Q: The target is fatty acid-binding protein type 2 from Digenea.

Target sequence: MADFVGSWKLEHSENMDGVWKALGVPSDMVDKARNEKPEFTFELEGNKMTIKMVSSLKTKTTTFTFGEEFKDETFDNRTVMSTVTKDSENKITQVQKGPEHTTHIVREVTGDKMVITITVGDVKAVNTLRKM

Starting minibinder: SLEAQAEALDQALVKALWNRRKAAFAMWQVRGNGKMSRGQKRRALRKLRRIKNGYKRAIPRIMREYHRVLRMIEEANQ

The predicted pose of the binder on its target:
């Protein structure tokens, strides 16, 4: 889990528009989201992780305990029930369960890169972050 | 101004989407609430479904008006 700790900046995004559309985000709002270059700060204290996201549109801070379901607010303003599990020391999976969609977010750290894979139904996006 | 109207419509669109989603989440919670009777669930879901569907219908209307105002801005700048 220690390799997640630090600040990360979005370097590359593939098909995030497709995921936004699958989540029912109107096209004009997708256009605004596409231009964002958010920064993420990961902190770890025991079995709790805090993820802070900062962009020009909003700042969001989420703290959770691995394996414990929690009420979560998504960037696109859905309220969901999230659980984050450890797959390995460098890989975590978040499942967001909501009334209309289930979203899988897989975060994997390799060196100074974090690859975030987001899946909604048959639609998949890949975001690559670099450690600052 | 036309620009002010466009901004107000954009904010209305965000609010309508958010409220539709809040109603959907509330309905999901009602369906899973083991402490509610079938009658209580039916009444709550009927009210929430009406709210959700009202916002669902409003979104395309707001989008059309927003695009109309954007076209007027474009024409005014020619």
């Amino acid at each position: 889990m220690a390799d997640f700790v630090g600040s990360w900046k979005l370097e590359h995004s593939e098909n995030m528009d497709g995921v936004w559309k699958a989540l029912g985000v109107p096209s004009d709002m997708v256009d605004k989201a596409r231009n964002e270059k958010p920064e993420f700060t990961f902190e770890l204290e025991g079995n709790k992780m805090t993820i802070k996201m900062v962009s020009s549109l909003k700042t969001k801070t989420t703290t959770f305990t691995f394996g414990e379901e929690f009420k979560d607010e998504t960037f696109d303003n859905r309220t969901v029930m999230s659980t984050v599990t450890k797959d390995s020391e460098n890989k975590i999976t978040q499942v967001q369960k909501g009334p209309e969609h289930t979203t899988h977010i897989v975060r994997e750290v390799t060196g100074d890169k974090m690859v975030i894979t987001i899946t909604v139904g048959d639609v998949k996006a890949v975001n690559t972050l670099r450690k600052m | 101004s036309l620009e002010a109207q466009a901004e107000a419509l954009d904010q209305a669109l965000v609010k309508a989407l958010w409220n539709r989603r809040k109603a959907a989440f509330a309905m999901w919670q009602v369906r899973g609430n083991g402490k509610m009777s079938r009658g209580q669930k039916r009444r709550a879901l009927r009210k929430l479904r009406r709210i959700k569907n009202g916002y669902k219908r409003a979104i395309p209307r707001i989008m059309r008006e927003y695009h109309r105002v954007l076209r007027m801005i474009e024409e005014a700048n020619q």

All structures and outcomes here are computed predictions, not laboratory measurements.

What does the binder swap L17W do?

A: It is predicted to destabilize the complex. L17, in the binder's first helix, rests against target P26 and M29. With tryptophan there, the binder has no reliable placement, so the contacts cannot say why.

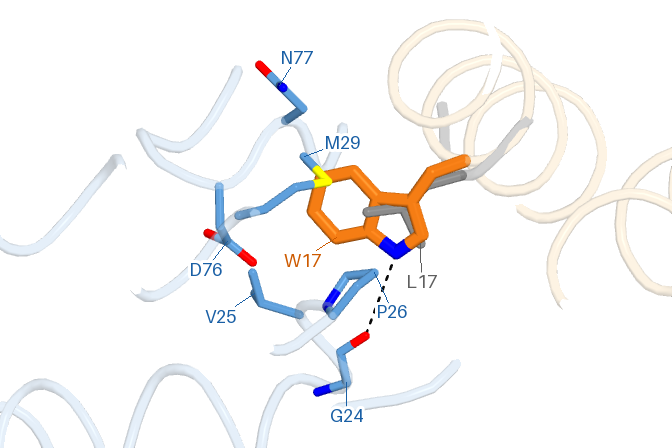
L17W near target P26, M29 and D76, with the old side chain gray, the new one orange and target residues blue. The close-ups each come from a single predicted structure, whose polar contacts are dashed; a bond that most other predictions lack is treated as absent in the text.

Q: What about R21Y+F25Y?

A: This pair is also expected to destabilize the complex. On the first helix, R21 forms a salt bridge with target D76 and hydrogen bonds to the backbone of L23 and D76, while F25 lies against target K71, T79 and V80. The variant's position is uncertain, and neither swap can be blamed alone.

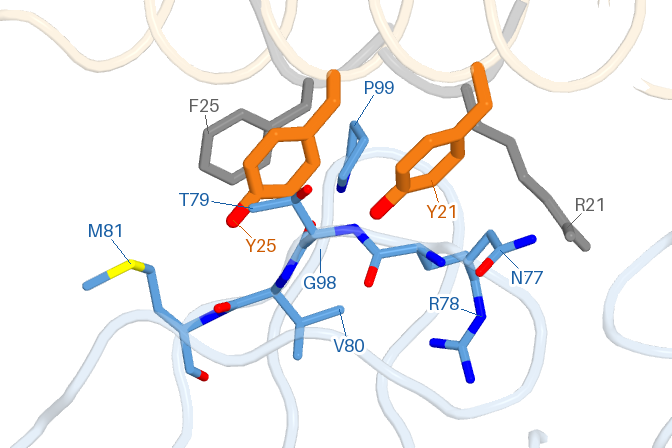
R21Y+F25Y laid onto the earlier design's pose, near target R78, T79 and V80.

Q: And R21N by itself?

A: The prediction is a destabilized complex, with no dependable binding geometry. Asparagine is short and neutral, so losing the salt bridge to target D76 may be costly in this setting.

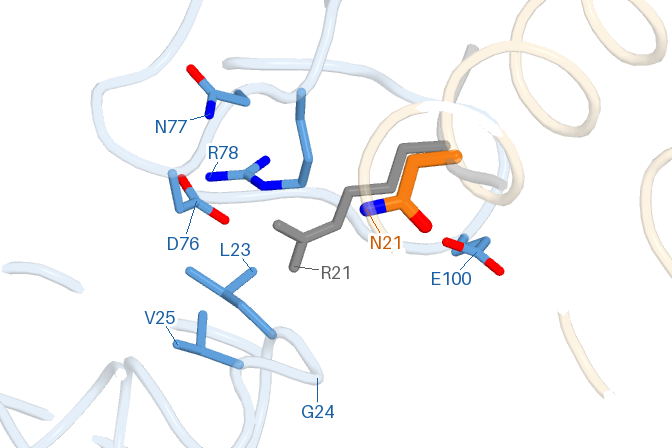
R21N overlaid on the earlier pose, beside target L23, D76 and R78.

Q: How does F25L+M63G fare?

A: Together they are predicted to destabilize the complex, leaving its arrangement unresolved. Leucine offers target K71, T79 and V80 less surface than the ring does. M63, in the binder's second helix, only grazes target P26 and D28, but glycine could loosen that helix. Either swap may contribute.

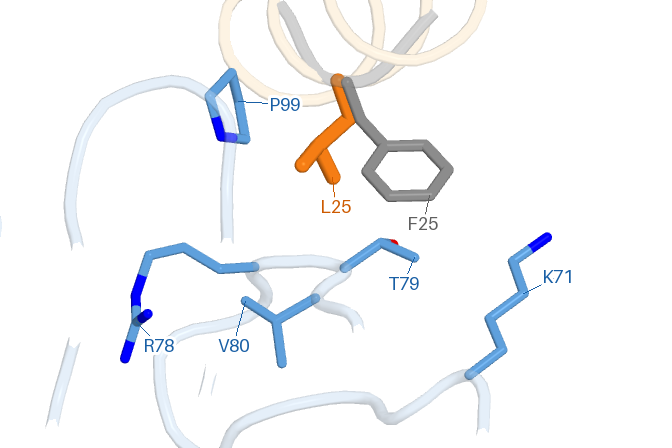
F25L superimposed on the earlier pose, with target K71, T79 and V80.

Q: What happens with L13W+Y66T?

A: Destabilization is predicted. Binder L13, on the first helix, touches target M29, and binder Y66, on the second, touches target D28. One side chain grows while the other shrinks, and no trustworthy structure emerges to separate their effects.

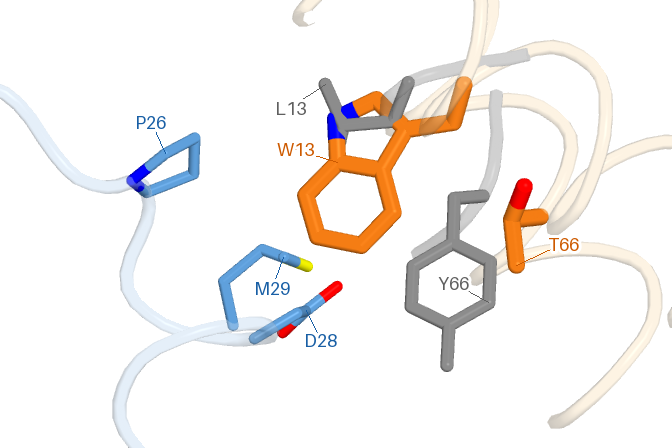
L13W+Y66T near target P26, D28 and M29.

Q: What does R21T do?

A: It is computed to destabilize the complex, so the starting sequence remains the working design. The binder finds no clear placement. Threonine lacks arginine's reach and charge toward target D76, and its branched shape suits helices poorly, either of which could matter.

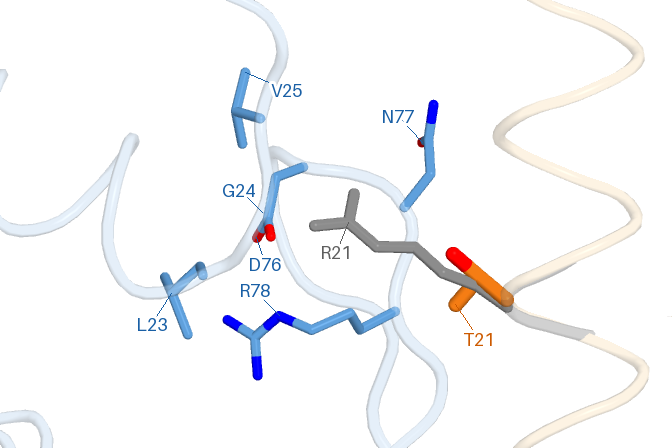
R21T laid onto the earlier pose, near target L23, D76 and R78.

Q: And D10F?

A: This swap is predicted to stabilize the complex greatly, and the variant becomes the working design. D10, in the first helix, forms a salt bridge with target K32, whereas F10 lies against both M29 and K32. Covering methionine and lysine's hydrocarbon stem is probably worth more than a charge pair that competes with water.

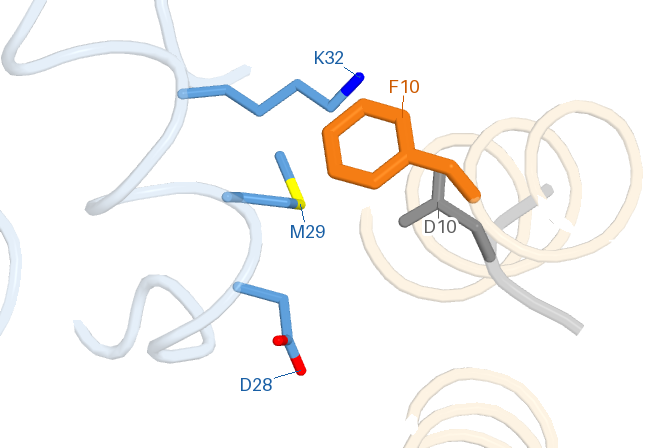
D10F beside target D28, M29 and K32.

Q: How does F10D+R21H+M63N compare with that?

A: It is expected to destabilize the complex severely, with no settled binding mode. It removes the ring covering target M29 and K32, the arginine paired with target D76, and a methionine now touching target P26. Reversing D10F likely explains part of the loss, though its share is not isolated.

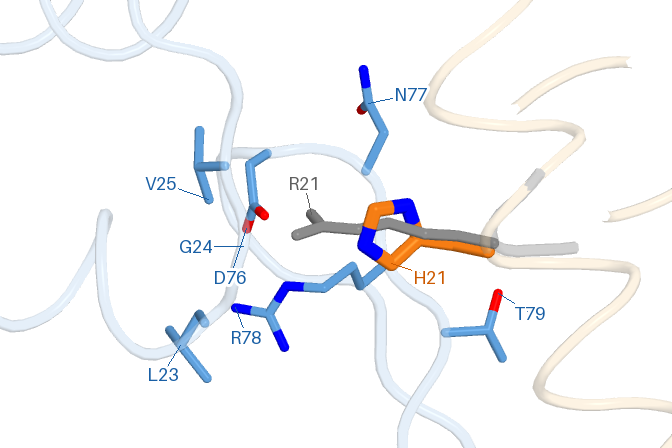
R21H near target L23, D76 and R78.

Q: What about L17W+W18A?

A: A large stabilization of the complex is predicted, and both swaps join the working design. W17 keeps leucine's contacts with target P26 and M29, adds G24 and V25, and hydrogen bonds to the backbone of D76. Binder A18 still touches target N77. Meanwhile, binder R21 gives up its bonds to target D76 for a salt bridge with E100.

Since L17W alone is unfavorable in the starting design, context matters. Removing the bulky neighbor may make room for W17, or F10 may anchor the helix enough for it to settle.

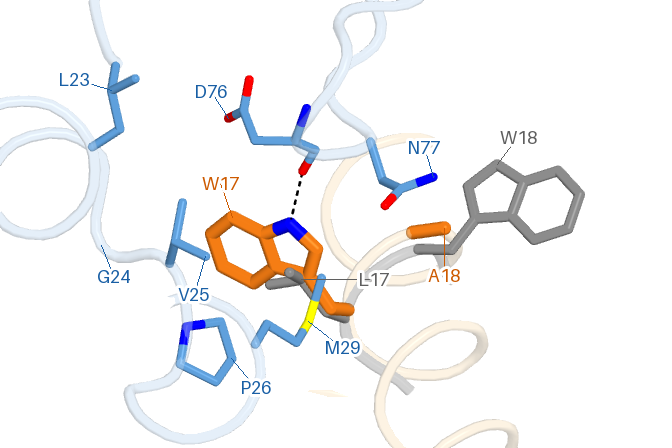
L17W+W18A with target G24, V25, P26, M29, D76 and N77.

Q: What comes of V14M+A18E?

A: The pair is predicted to destabilize the complex and is dropped. On the first helix, M14 touches target M29 just as valine does, while E18 hardly reaches target N77. Binder M63 also loses contact with target P26. Glutamate may be unwelcome near target E73, but the swaps are not separated.

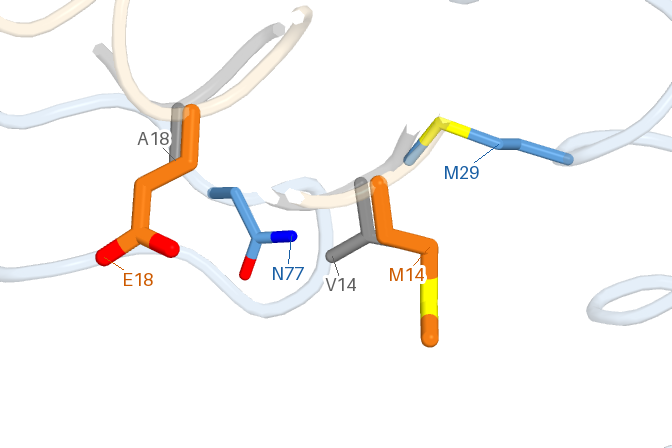
V14M+A18E beside target M29 and N77.

Q: And R21D+F25R+Y66K?

A: These are computed to destabilize the complex sharply, and no reliable arrangement remains. Aspartate reverses the charge that pairs with target E100. Positive side chains replace the rings lying against target D28 and the patch of K71, T79, V80 and M81. Repulsion from target E100 and K71, along with lost packing, is a plausible cause.

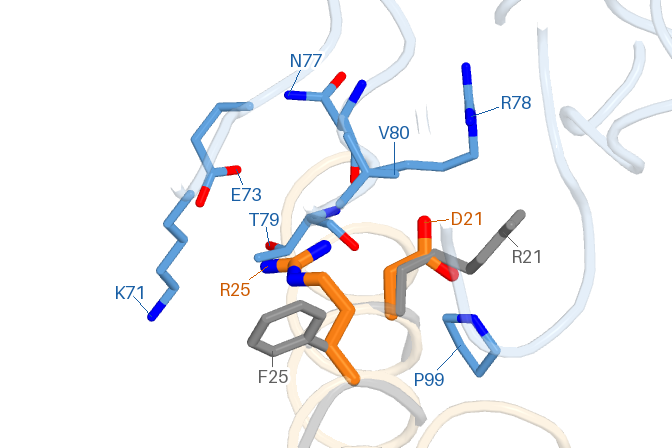
R21D+F25R overlaid on the earlier pose, near target K71, R78, T79 and V80.

Q: How does A18R+R21N+M63R do?

A: It is predicted to stabilize the complex and becomes the working design. R18 keeps the contact with target N77 and adds a salt bridge to E73. N21 loses the pairing with target E100, but hydrogen bonds to the backbone of N77 and rests on R78 without a like charge. R63 trades contact with target P26 for a hydrogen bond to S27 and a salt bridge to D28. Elsewhere, binder L13 shifts from target M29 to D28, and binder W28 leaves target M81.

No single swap can take the credit. Asparagine may be acceptable now because position 21 has already released target D76, whose backbone binder W17 holds.

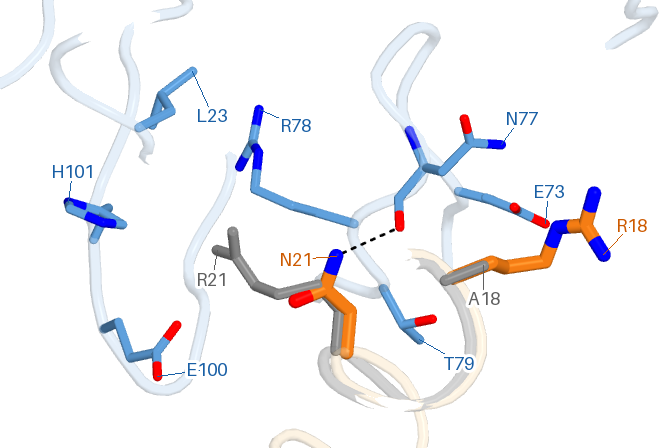
A18R+R21N near target E73, N77, R78 and E100.

Q: What about L13Q+F25Y?

A: Predicted stability is about the same, so the working design stays. Q13 hydrogen bonds to target D28 but loses leucine's contact with P26. Y25 keeps target K71, T79 and M81 but not V80. Packing gained elsewhere, including binder W28 on target M81, may help balance the losses.

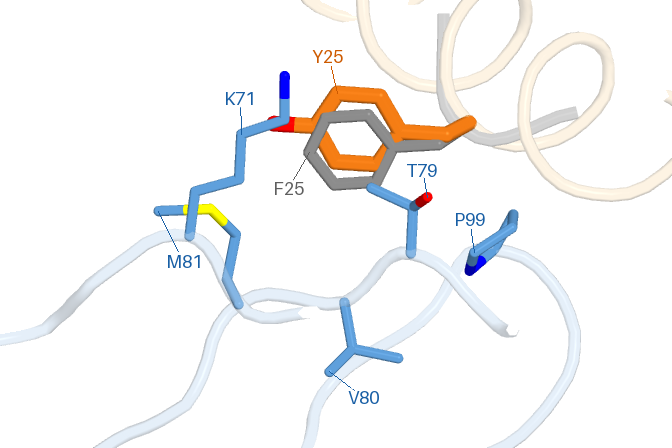
F25Y beside target K71, T79, V80 and M81.

Q: What if R63M restores the methionine?

A: The complex is expected to be about as stable, and R63 is retained. Methionine gives up the bonds to target S27 and D28 and only brushes that area. Binder F10 and L13 leave target D28, while binder L13 and I59 pick up target M29 and P26, respectively. The arginine's polar contacts appear replaceable.

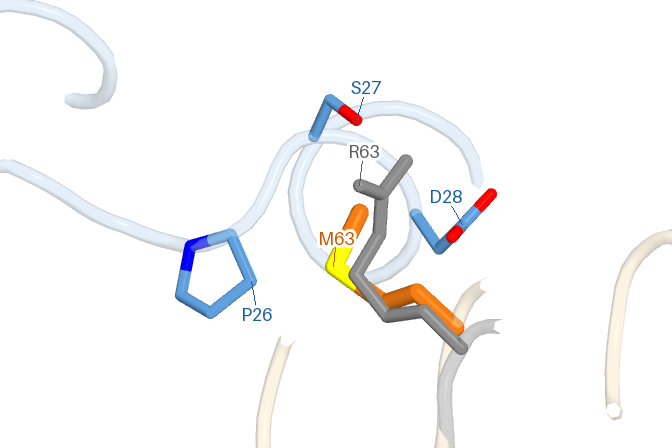
R63M near target P26, S27 and D28.

Q: And R18A?

A: It leaves predicted stability essentially unchanged, and R18 stays. Alanine still touches target N77 but loses the salt bridge to E73. With each arginine dispensable by itself, N21 becomes a likelier source of the gain from A18R+R21N+M63R, although that evidence is indirect.

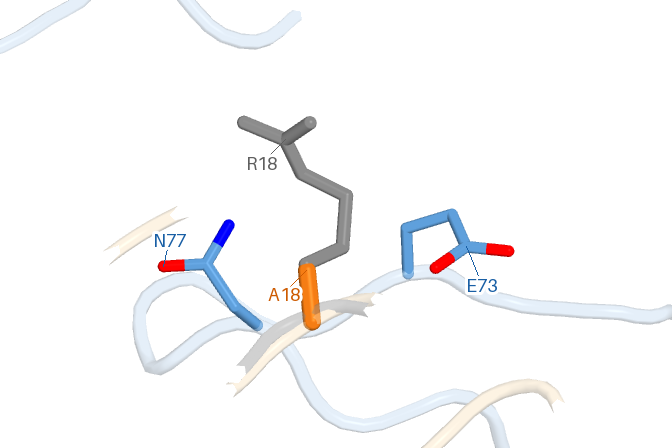
R18A beside target E73 and N77.

Q: What does R18S+Y66R do?

A: The computed effect is neutral, so neither is adopted. S18 loses target E73 and scarcely meets N77. R66 replaces tyrosine's packing against target D28 with a salt bridge, but sits near the positive K32. Binder E7 also gains a salt bridge with target K32. These electrostatic gains and costs may cancel.

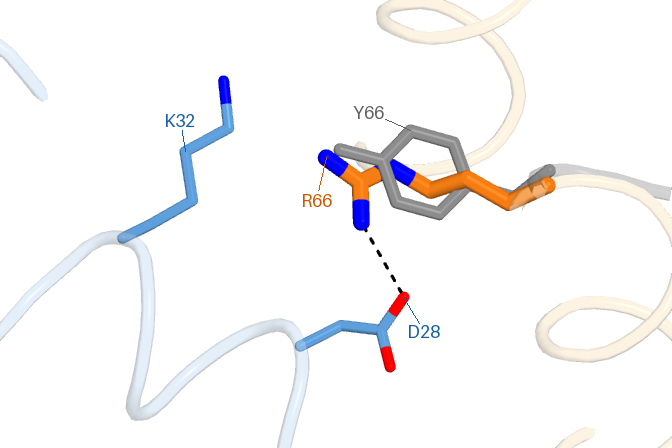
Y66R with target D28 and K32.

Q: How about N21F+F25L+W28H?

A: This variant is predicted to destabilize the complex and is set aside. F21 touches target R78 and E100 but loses the hydrogen bond to the backbone of N77, and L25 loses target V80. Further along the first helix, W28 covers target K97, G98 and P99, whereas histidine makes no lasting contact. Binder W17 gains target N77 and R78, apparently too little to compensate, and any of the three swaps could be responsible.

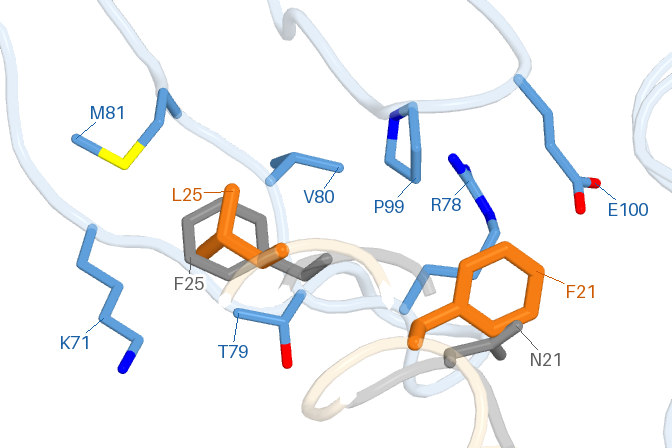
N21F+F25L near target K71, R78, V80 and E100.

Q: And K22Y?

A: Little change in stability is predicted, so K22 stays. This first-helix lysine only skims target T79, while tyrosine rests against it and hydrogen bonds to target K71. The contacts do not explain why that brings no benefit.

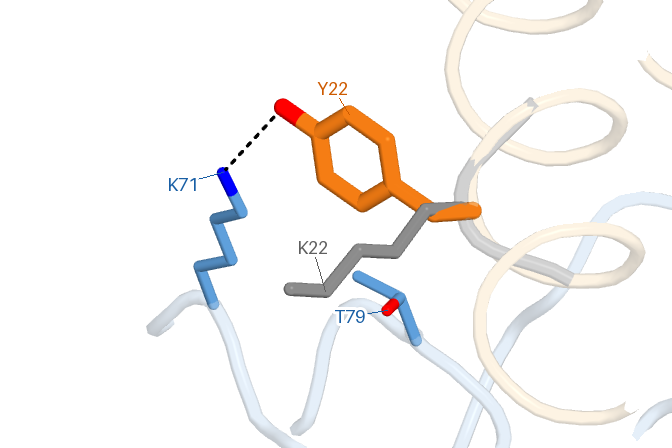
K22Y beside target K71 and T79.

Q: Which design comes out best overall?

A: It is the working design carrying D10F+L17W+W18R+R21N+M63R, predicted to form a far more stable complex than the start, with a confidently modelled interface.

Final sequence: SLEAQAEALFQALVKAWRNRNKAAFAMWQVRGNGKMSRGQKRRALRKLRRIKNGYKRAIPRIRREYHRVLRMIEEANQ

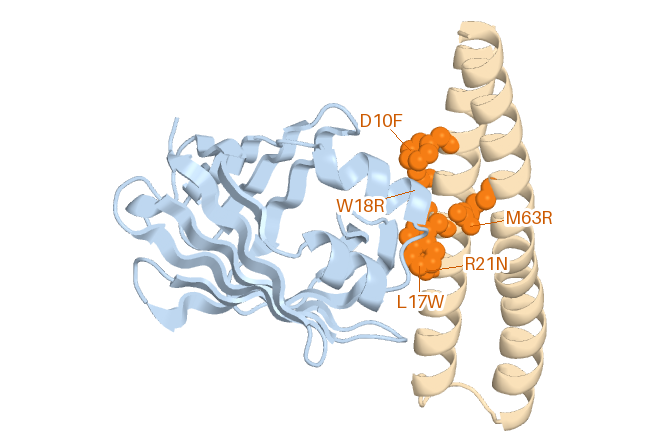
The whole final complex, with the target pale blue, the binder pale orange and side chains that differ from the start as orange spheres.

Q: What does this target want from a binder?

A: The predictions favor aromatic side chains spaced along the binder's first helix. The clearest case is F10, against M29 and K32 on a target helix. W17 spreads over the target's G24 to P26 loop and bonds to the backbone of D76, though its benefit appears only with F10 present and W18 replaced. Phenylalanine or tyrosine at binder position 25 suits the target strands around K71 and T79, and binder W28 covers target K97 to P99, although neither position is varied alone.

With F10 and W17 in place, the predictions lean toward a small neutral hydrogen bonder at position 21, beside target N77 and R78. Binder positions 18, 22, 63 and 66 are more tolerant, and salt bridges to target E73 or D28 seem to add little individually. The predictions argue against aspartate at 10 and against replacing R21 while it still holds target D76. More tentatively, they disfavor adjacent tryptophans at 17 and 18, acidic residues at 18 or 21, and giving up the large rings at 25 and 28.